# Mutations in a minibinder against a Brevundimonas MPN domain-containing protein

The target was an MPN domain-containing protein from Brevundimonas sp. ZS04, possibly represented by a single domain. Its site was a largely helical, hydrophobic surface bordered by charged residues. All structures and binding effects described here were predicted, and none was measured.

Target sequence: MDRGMAQIIAPDLNTVWTEGDLSLLRSFIAAVEPFGAERLAERLTGEFDTLGALFSASPERLSRAVVEGRDGQSFVQHVSICSAIVVRSLQQRVDGRRILSSWPALISYLRASLQYEIKEQTRILFLDKKNALIKDEVAGRGTVDHAPMYVREVIHRALDVGASAIVLAHNHPSGDVKPSLADRSLTKDIAEACRVIGITLHDHIIIGARGDFTSFKQQGLLFG

Starting 63-residue binder: MNFPEGYSTEELQEFLEDLGEMYRDGMESFDSAPDKKLAIGLLLAMQIIAEAIIEELNRRRRQ

In silico complex, binder last:
Amino acid sequence: MDRGMAQIIAPDLNTVWTEGDLSLLRSFIAAVEPFGAERLAERLTGEFDTLGALFSASPERLSRAVVEGRDGQSFVQHVSICSAIVVRSLQQRVDGRRILSSWPALISYLRASLQYEIKEQTRILFLDKKNALIKDEVAGRGTVDHAPMYVREVIHRALDVGASAIVLAHNHPSGDVKPSLADRSLTKDIAEACRVIGITLHDHIIIGARGDFTSFKQQGLLFG
Amino acid sequence: MNFPEGYSTEELQEFLEDLGEMYRDGMESFDSAPDKKLAIGLLLAMQIIAEAIIEELNRRRRQ
Repeated sequence: MDRGMAQIIAPDLNTVWTEGDLSLLRSFIAAVEPFGAERLAERLTGEFDTLGALFSASPERLSRAVVEGRDGQSFVQHVSICSAIVVRSLQQRVDGRRILSSWPALISYLRASLQYEIKEQTRILFLDKKNALIKDEVAGRGTVDHAPMYVREVIHRALDVGASAIVLAHNHPSGDVKPSLADRSLTKDIAEACRVIGITLHDHIIIGARGDFTSFKQQGLLFG
Repeated sequence: MNFPEGYSTEELQEFLEDLGEMYRDGMESFDSAPDKKLAIGLLLAMQIIAEAIIEELNRRRRQ
């Protein structure tokens, strides 16, 4: 499995149609168009030089290659859907890793999530080793009177999702972005718990109603 | 944005790493997949997208 996967993920670009590529194409065609699968496979290998050329082709070109006689409409649709899903998944993974690649990007994300919330809401961004966003969770609405249970829950969730790092955020609908004593105490407790377990607390961000913000890290408050 | 030409070399290299992880995950979960037809299509698409990325990266190196 592992060796076959490595060969499959990094194919030799100098080959045309490998035996493995043909086998995969026929299996896919049979799964989506069980009748005429061999004829469709012959048309596609005649029209496209490689498997990669086939799946990179525009829907219009695919349709021309297979639609004379309407043999491959289900195939074209499935290729297009699967390809779009994979590309979108790749984009989302890269975008998730970029959330901390630039300070303005993180602040923009948090403003979009929190600025117009009319009640206080706390969010936890769980990140992997590459700082990709694993999960964005609403941890609480309203006051912070769950502080002791909140620390335990943050740590449990971080371990459950496999996070290596977190970002804390919440909004102040009143517009005053100064950290409260409760905010500072909670942040200190979470930072200490994270350090013990080997999870990084990158920052705690407070978002105001006008889009202003406070960073605990920038104010030296992340660790007392 | 045009795939793969519209992406940076760094993004394309990250895509290849991600494709490797996604493919391993898909293969490990294949037997329990509720829709085998979709699972096969996604695994095939991952292989092909990797090939397209490698071809584009090689083209850039020859410039």

The binder's first helix met target Leu90 and Val94 and formed salt bridges with Arg93, Arg97, Arg98 and Lys130. Its second helix lay across target Phe28, Leu51, Phe55, Cys82 and Val86. Each mutant was made from, and compared with, the best design so far, termed the parent.

## G41I and I49M

Predicted affinity fell sharply with G41I and I49M, and the parent was retained. Binder Gly41 had grazed target Phe28 and Cys82, while Ile49 had rested against Ser83, Val86 and Val87. The mutant could not be placed reliably. Isoleucine may have crowded a close approach at position 41, although neither mutation was tested alone.

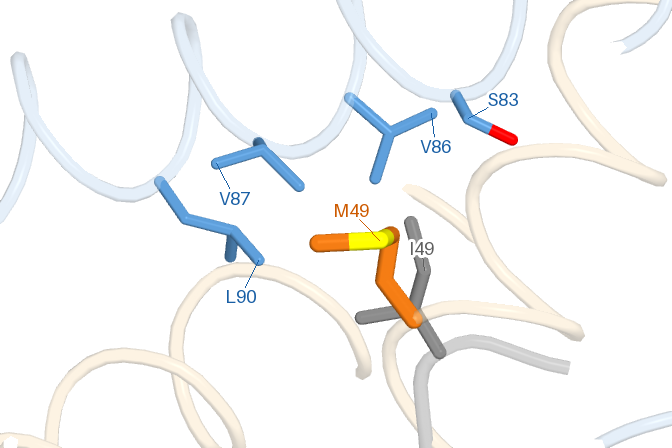
I49M overlaid on the parent's pose near target Ser83, Val86 and Val87, with the old side chain gray, the new one orange and target residues blue. These views use one predicted model apiece and draw its polar contacts as dashes; the description keeps to bonds found in a majority of the models.

## E14R, F15Q and A50I

The combination of E14R, F15Q and A50I was predicted to be damaging. In the parent, binder Glu14 paired with target Arg97 and Arg98, Phe15 covered Leu90 and Val94, and Ala50 met Ile9. No dependable binding mode emerged for the mutant. Charge repulsion, lost hydrophobic contact and crowding were all plausible causes.

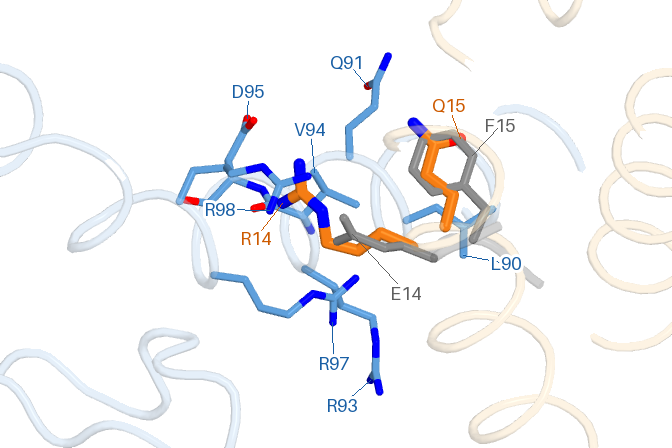
F15Q and E14R overlaid on the parent's pose beside target Leu90, Val94, Arg97 and Arg98.

## L19A

L19A lowered predicted affinity. Binder Leu19 had lain against target Leu90, and shortening it left the binder's placement uncertain. The leucine probably helped to seat the first helix, and may also have supported the binder's fold.

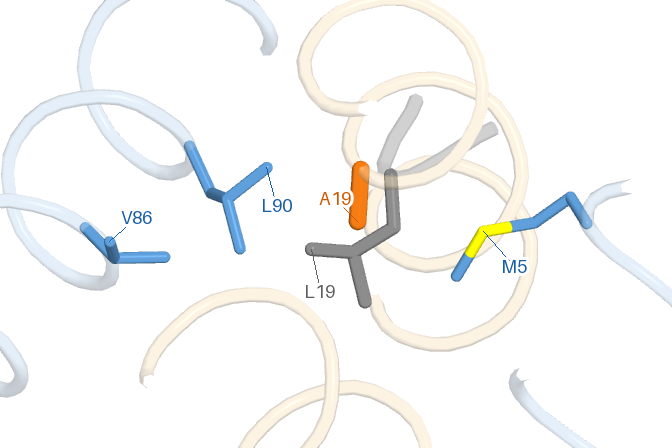
L19A with target Met5, Val86 and Leu90.

## I48A

I48A was predicted to be advantageous, and this mutant became the parent. Alanine preserved the contacts with target Leu51 and Phe55, and binder Ala45 now also reached Phe55, although binder Tyr7 lost its packing against target Gln91. The smaller side chain apparently let the second helix settle more closely.

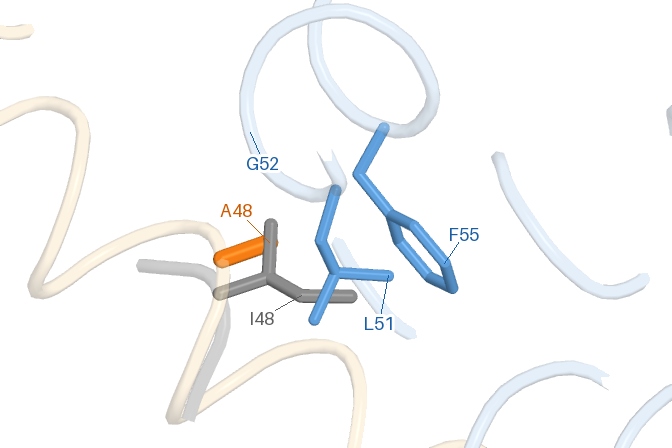
I48A beside target Leu51, Gly52 and Phe55.

## Q47R and A52L

With Q47R and A52L, predicted affinity increased, and both were carried forward. Binder Gln47 had touched target Leu51 and hydrogen-bonded to Asp21, whereas arginine formed a salt bridge with Asp21 and lay against Ile9. Binder Ala52 had scarcely reached target Ser56, but leucine contacted both Ser56 and Gly52. Charge pairing and fuller surface coverage could each have contributed.

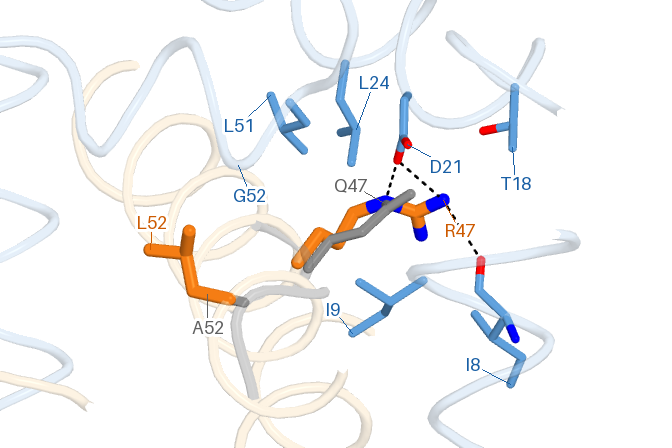
Q47R and A52L among target Ile9, Asp21, Leu51 and Gly52.

## L52E

Predicted affinity was lower for L52E. Glutamate gave up the leucine's contact with target Gly52 and only brushed Ser56, while binder Ile54 gained a contact with target Leu13. This suggested that nonpolar coverage suited the position better than an unpaired charge.

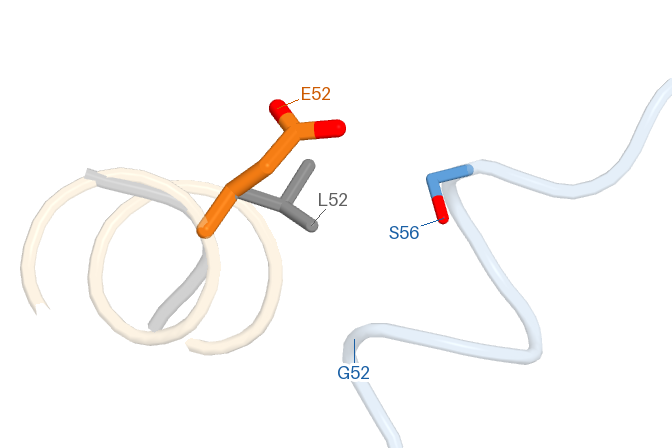
L52E next to target Gly52 and Ser56.

## R47H

R47H was predicted to be damaging. Histidine touched target Leu51 but lost the salt bridge to Asp21, and neither it nor binder Ala50 contacted target Ile9. Being shorter and mostly neutral, histidine probably could not replace the reach and charge of arginine.

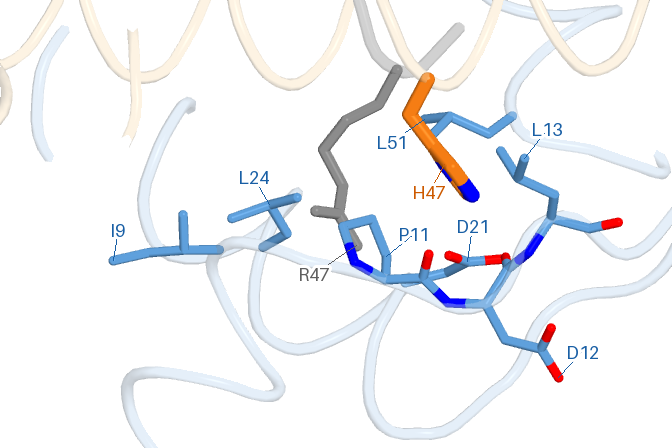
R47H with target Ile9, Asp21 and Leu51.

## G20A, M27R and K37A

Together, G20A, M27R and K37A raised predicted affinity, giving a new parent. Binder Gly20 had grazed target Met5, whereas alanine met Ile9. Binder Lys37 had contacted target Ala31, Val32 and His78, of which alanine kept only Ala31. Position 27 made no consistent target contact in either form. Elsewhere, binder Ile54 and Glu55 reached target Leu13, and Arg47 left Ile9. These mixed changes did not identify which mutation was responsible.

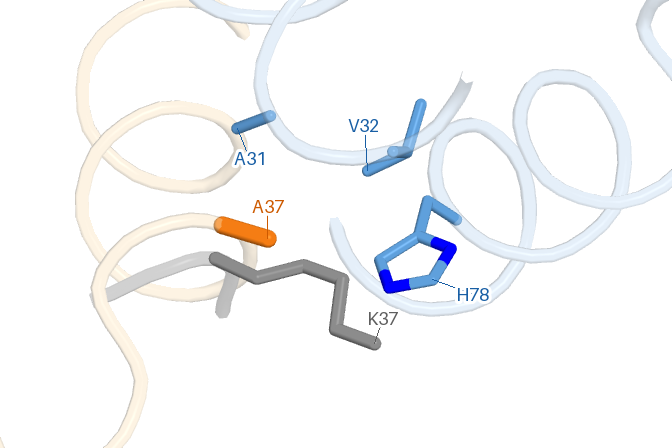
K37A near target Ala31, Val32 and His78.

## E14F and A48G

E14F with A48G was predicted to be tolerated, without a gain, so the parent stood. Binder Phe14 lay against target Arg97 and Lys130 in place of the glutamate's salt bridge to Arg97, while Gly48 only skimmed Leu51 and Gly52. Target Lys130 also gained a contact from binder Glu17 and a salt bridge from Asp18, which may have offset the losses.

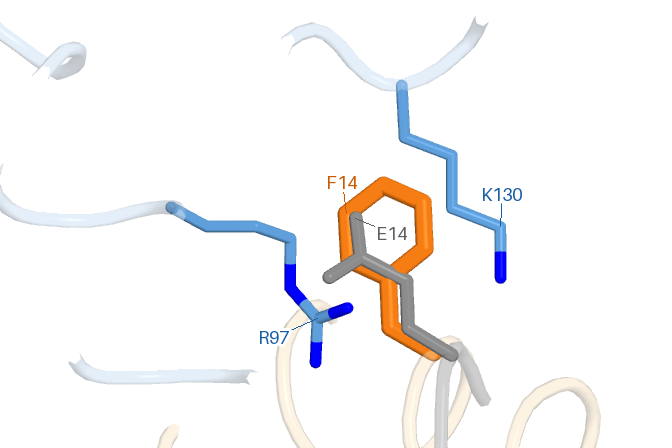
E14F beside target Arg97 and Lys130.

## E14Y

E14Y left predicted affinity essentially unchanged and was not adopted. Tyrosine still rested on target Arg97 but could not form a salt bridge. That bridge seemed dispensable, perhaps because other binder carboxylates already served this basic patch.

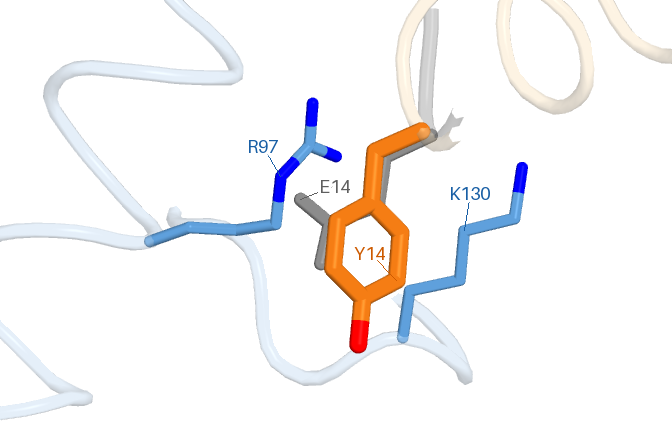
E14Y beside target Arg97 and Lys130.

## E51G

E51G was predicted to be tolerated, and the parent was kept. Binder Glu51 had hydrogen-bonded to the backbone of target Leu51 and Gly52 while sitting near the like-charged Asp21. Glycine only brushed target Ala10, and binder Ile54 and Glu55 lost contact with Leu13. Relief of repulsion may have balanced the lost interactions.

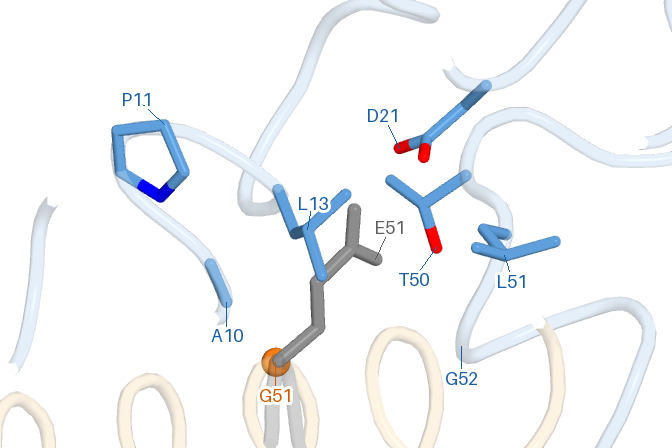
E51G among target Ala10, Asp21, Leu51 and Gly52.

## F3Y

Predicted affinity was about the same with F3Y, which was not carried forward. In the binder's N-terminal loop, Phe3 had contacted target Val87 and Leu90, whereas tyrosine kept only Val87. Either aromatic ring appeared adequate.

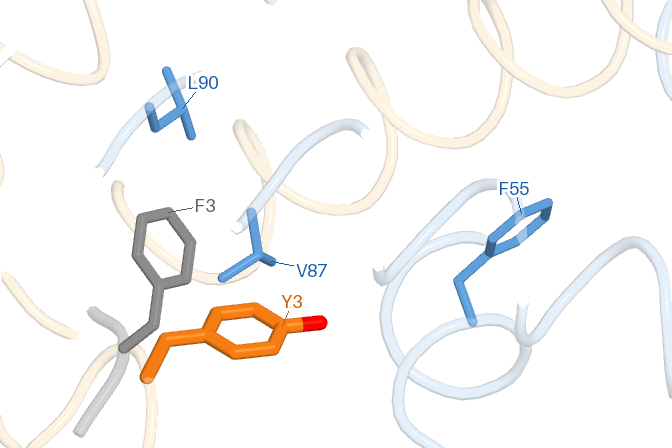
F3Y near target Phe55, Val87 and Leu90.

## A20T, A48S and E51N

The mutant carrying A20T, A48S and E51N had much lower predicted affinity. Binder Thr20 still met target Ile9, but Ser48 kept Phe55 while losing Leu51. Binder Asn51 exchanged the backbone hydrogen bonds for one to target Asn14 and a contact with Leu13, and binder Leu52 lost target Gly52. A hydroxyl at position 48 may have been costly to bury against hydrophobic residues, although its effect was not isolated.

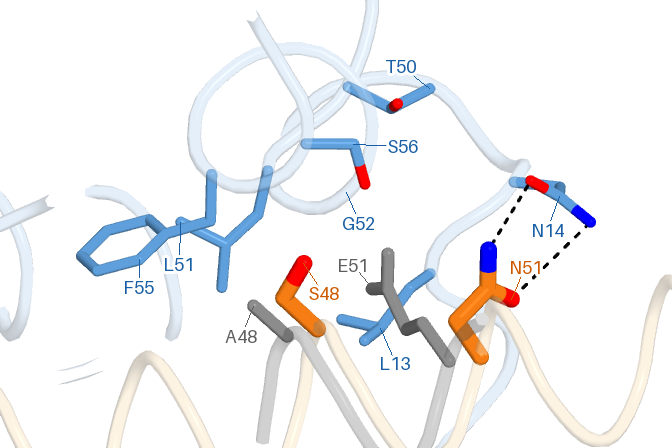
E51N and A48S with target Leu13, Asn14, Leu51 and Phe55.

## E14A, M46D and A48D

E14A, M46D and A48D were jointly predicted to be severely damaging, and the complex could not be modelled with confidence. Binder Glu14 had paired with target Arg97, Met46 had covered Val86, and Ala48 had met Leu51 and Phe55. Since other replacements of Glu14 had been tolerated, the likelier cause was the placement of two carboxylates against nonpolar surface.

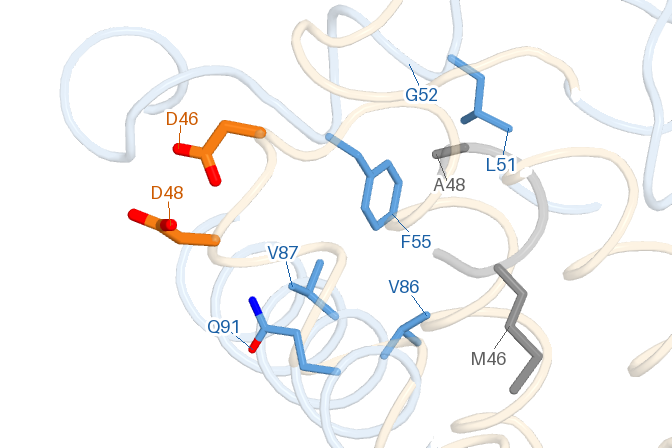
A48D and M46D overlaid on the parent's pose near target Leu51, Phe55 and Val86.

## E17K, Y23F and L44I

Predicted affinity decreased with E17K, Y23F and L44I. Binder Glu17 had lacked a consistent partner in the parent, and lysine reached target Met5. However, binder Phe23 kept target Ile9 but lost Ile8, Ile44 lost Leu25 from its hydrophobic cluster, and Glu14 lost its salt bridge to Arg97. Poorer packing or added positive charge near the basic patch could have been responsible.

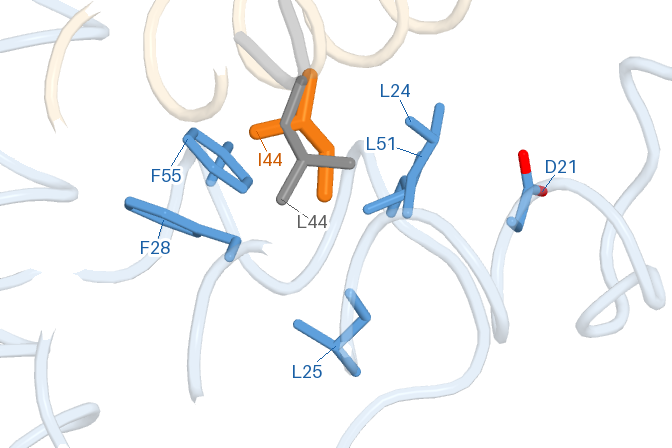
L44I among target Leu24, Leu25, Phe28, Leu51 and Phe55.

## L38M and I40L

L38M and I40L were predicted to be advantageous together and were retained. Binder Leu38 had only grazed target Cys82 and Ile85, whereas methionine settled against Ile81. Binder Leu40 kept the isoleucine's contacts with target Ser27 and Phe28 but lost Leu24. Methionine's flexible reach or leucine's greater helix propensity may have accounted for the gain.

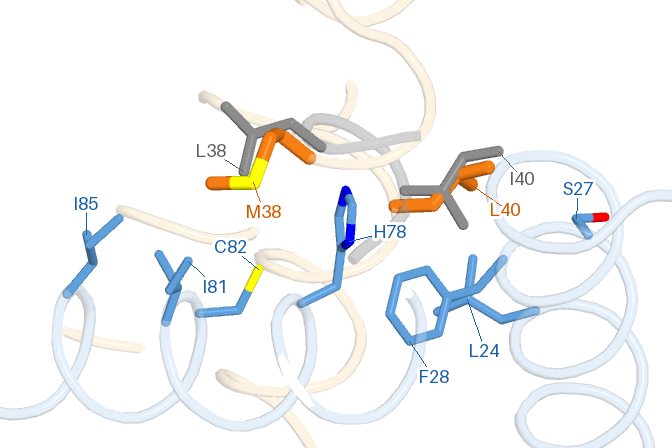
I40L and L38M with target Leu24, Ser27, Phe28 and Ile81.

## The resulting design and the target's preferences

The best design combined G20A, M27R, K37A, L38M, I40L, Q47R, I48A and A52L. Its predicted affinity was far higher than that of the starting binder, and its interface was modelled with confidence.

Final sequence: MNFPEGYSTEELQEFLEDLAEMYRDGRESFDSAPDKAMALGLLLAMRAIAELIIEELNRRRRQ

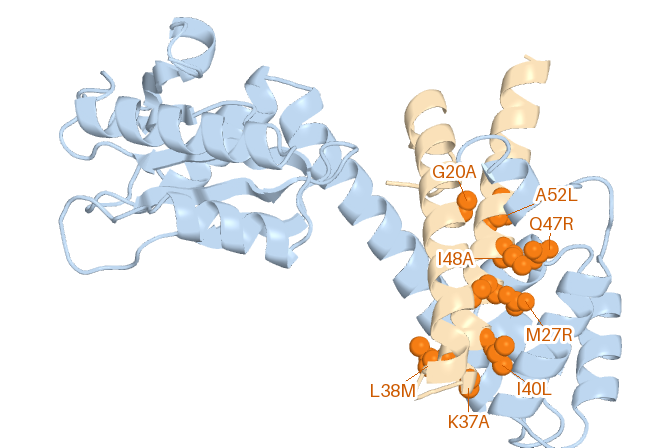
The final complex, with the target pale blue, the binder pale orange and side chains that differ from the start shown as orange spheres.

The predictions favored a hydrophobic face on the binder's second helix. Leu44 sat among target Leu24, Leu25, Phe28, Leu51 and Phe55, Met46 and Ile49 covered target Val86, and Met38 and Leu40 extended the face to target Ile81 and Phe28. Single mutations gave the clearest evidence for three binder positions: a small alanine at 48 against target Leu51 and Phe55, a long, positive arginine at 47 opposite Asp21, and a nonpolar leucine at 52 over Gly52.

On the first helix, the favored arrangement placed binder Leu19 and Phe15 against target Leu90, with acidic residues such as Asp18 and Glu21 facing the basic patch around target Arg93. Binder positions 3 and 14 accepted tyrosine, and position 51 accepted glycine. The predictions disfavored shortening Leu19 to alanine, histidine at 47 and glutamate at 52. Less certainly, because the evidence came from combined mutations, they also argued against bulk at 41 and polar or charged side chains at 15, 46 and 48.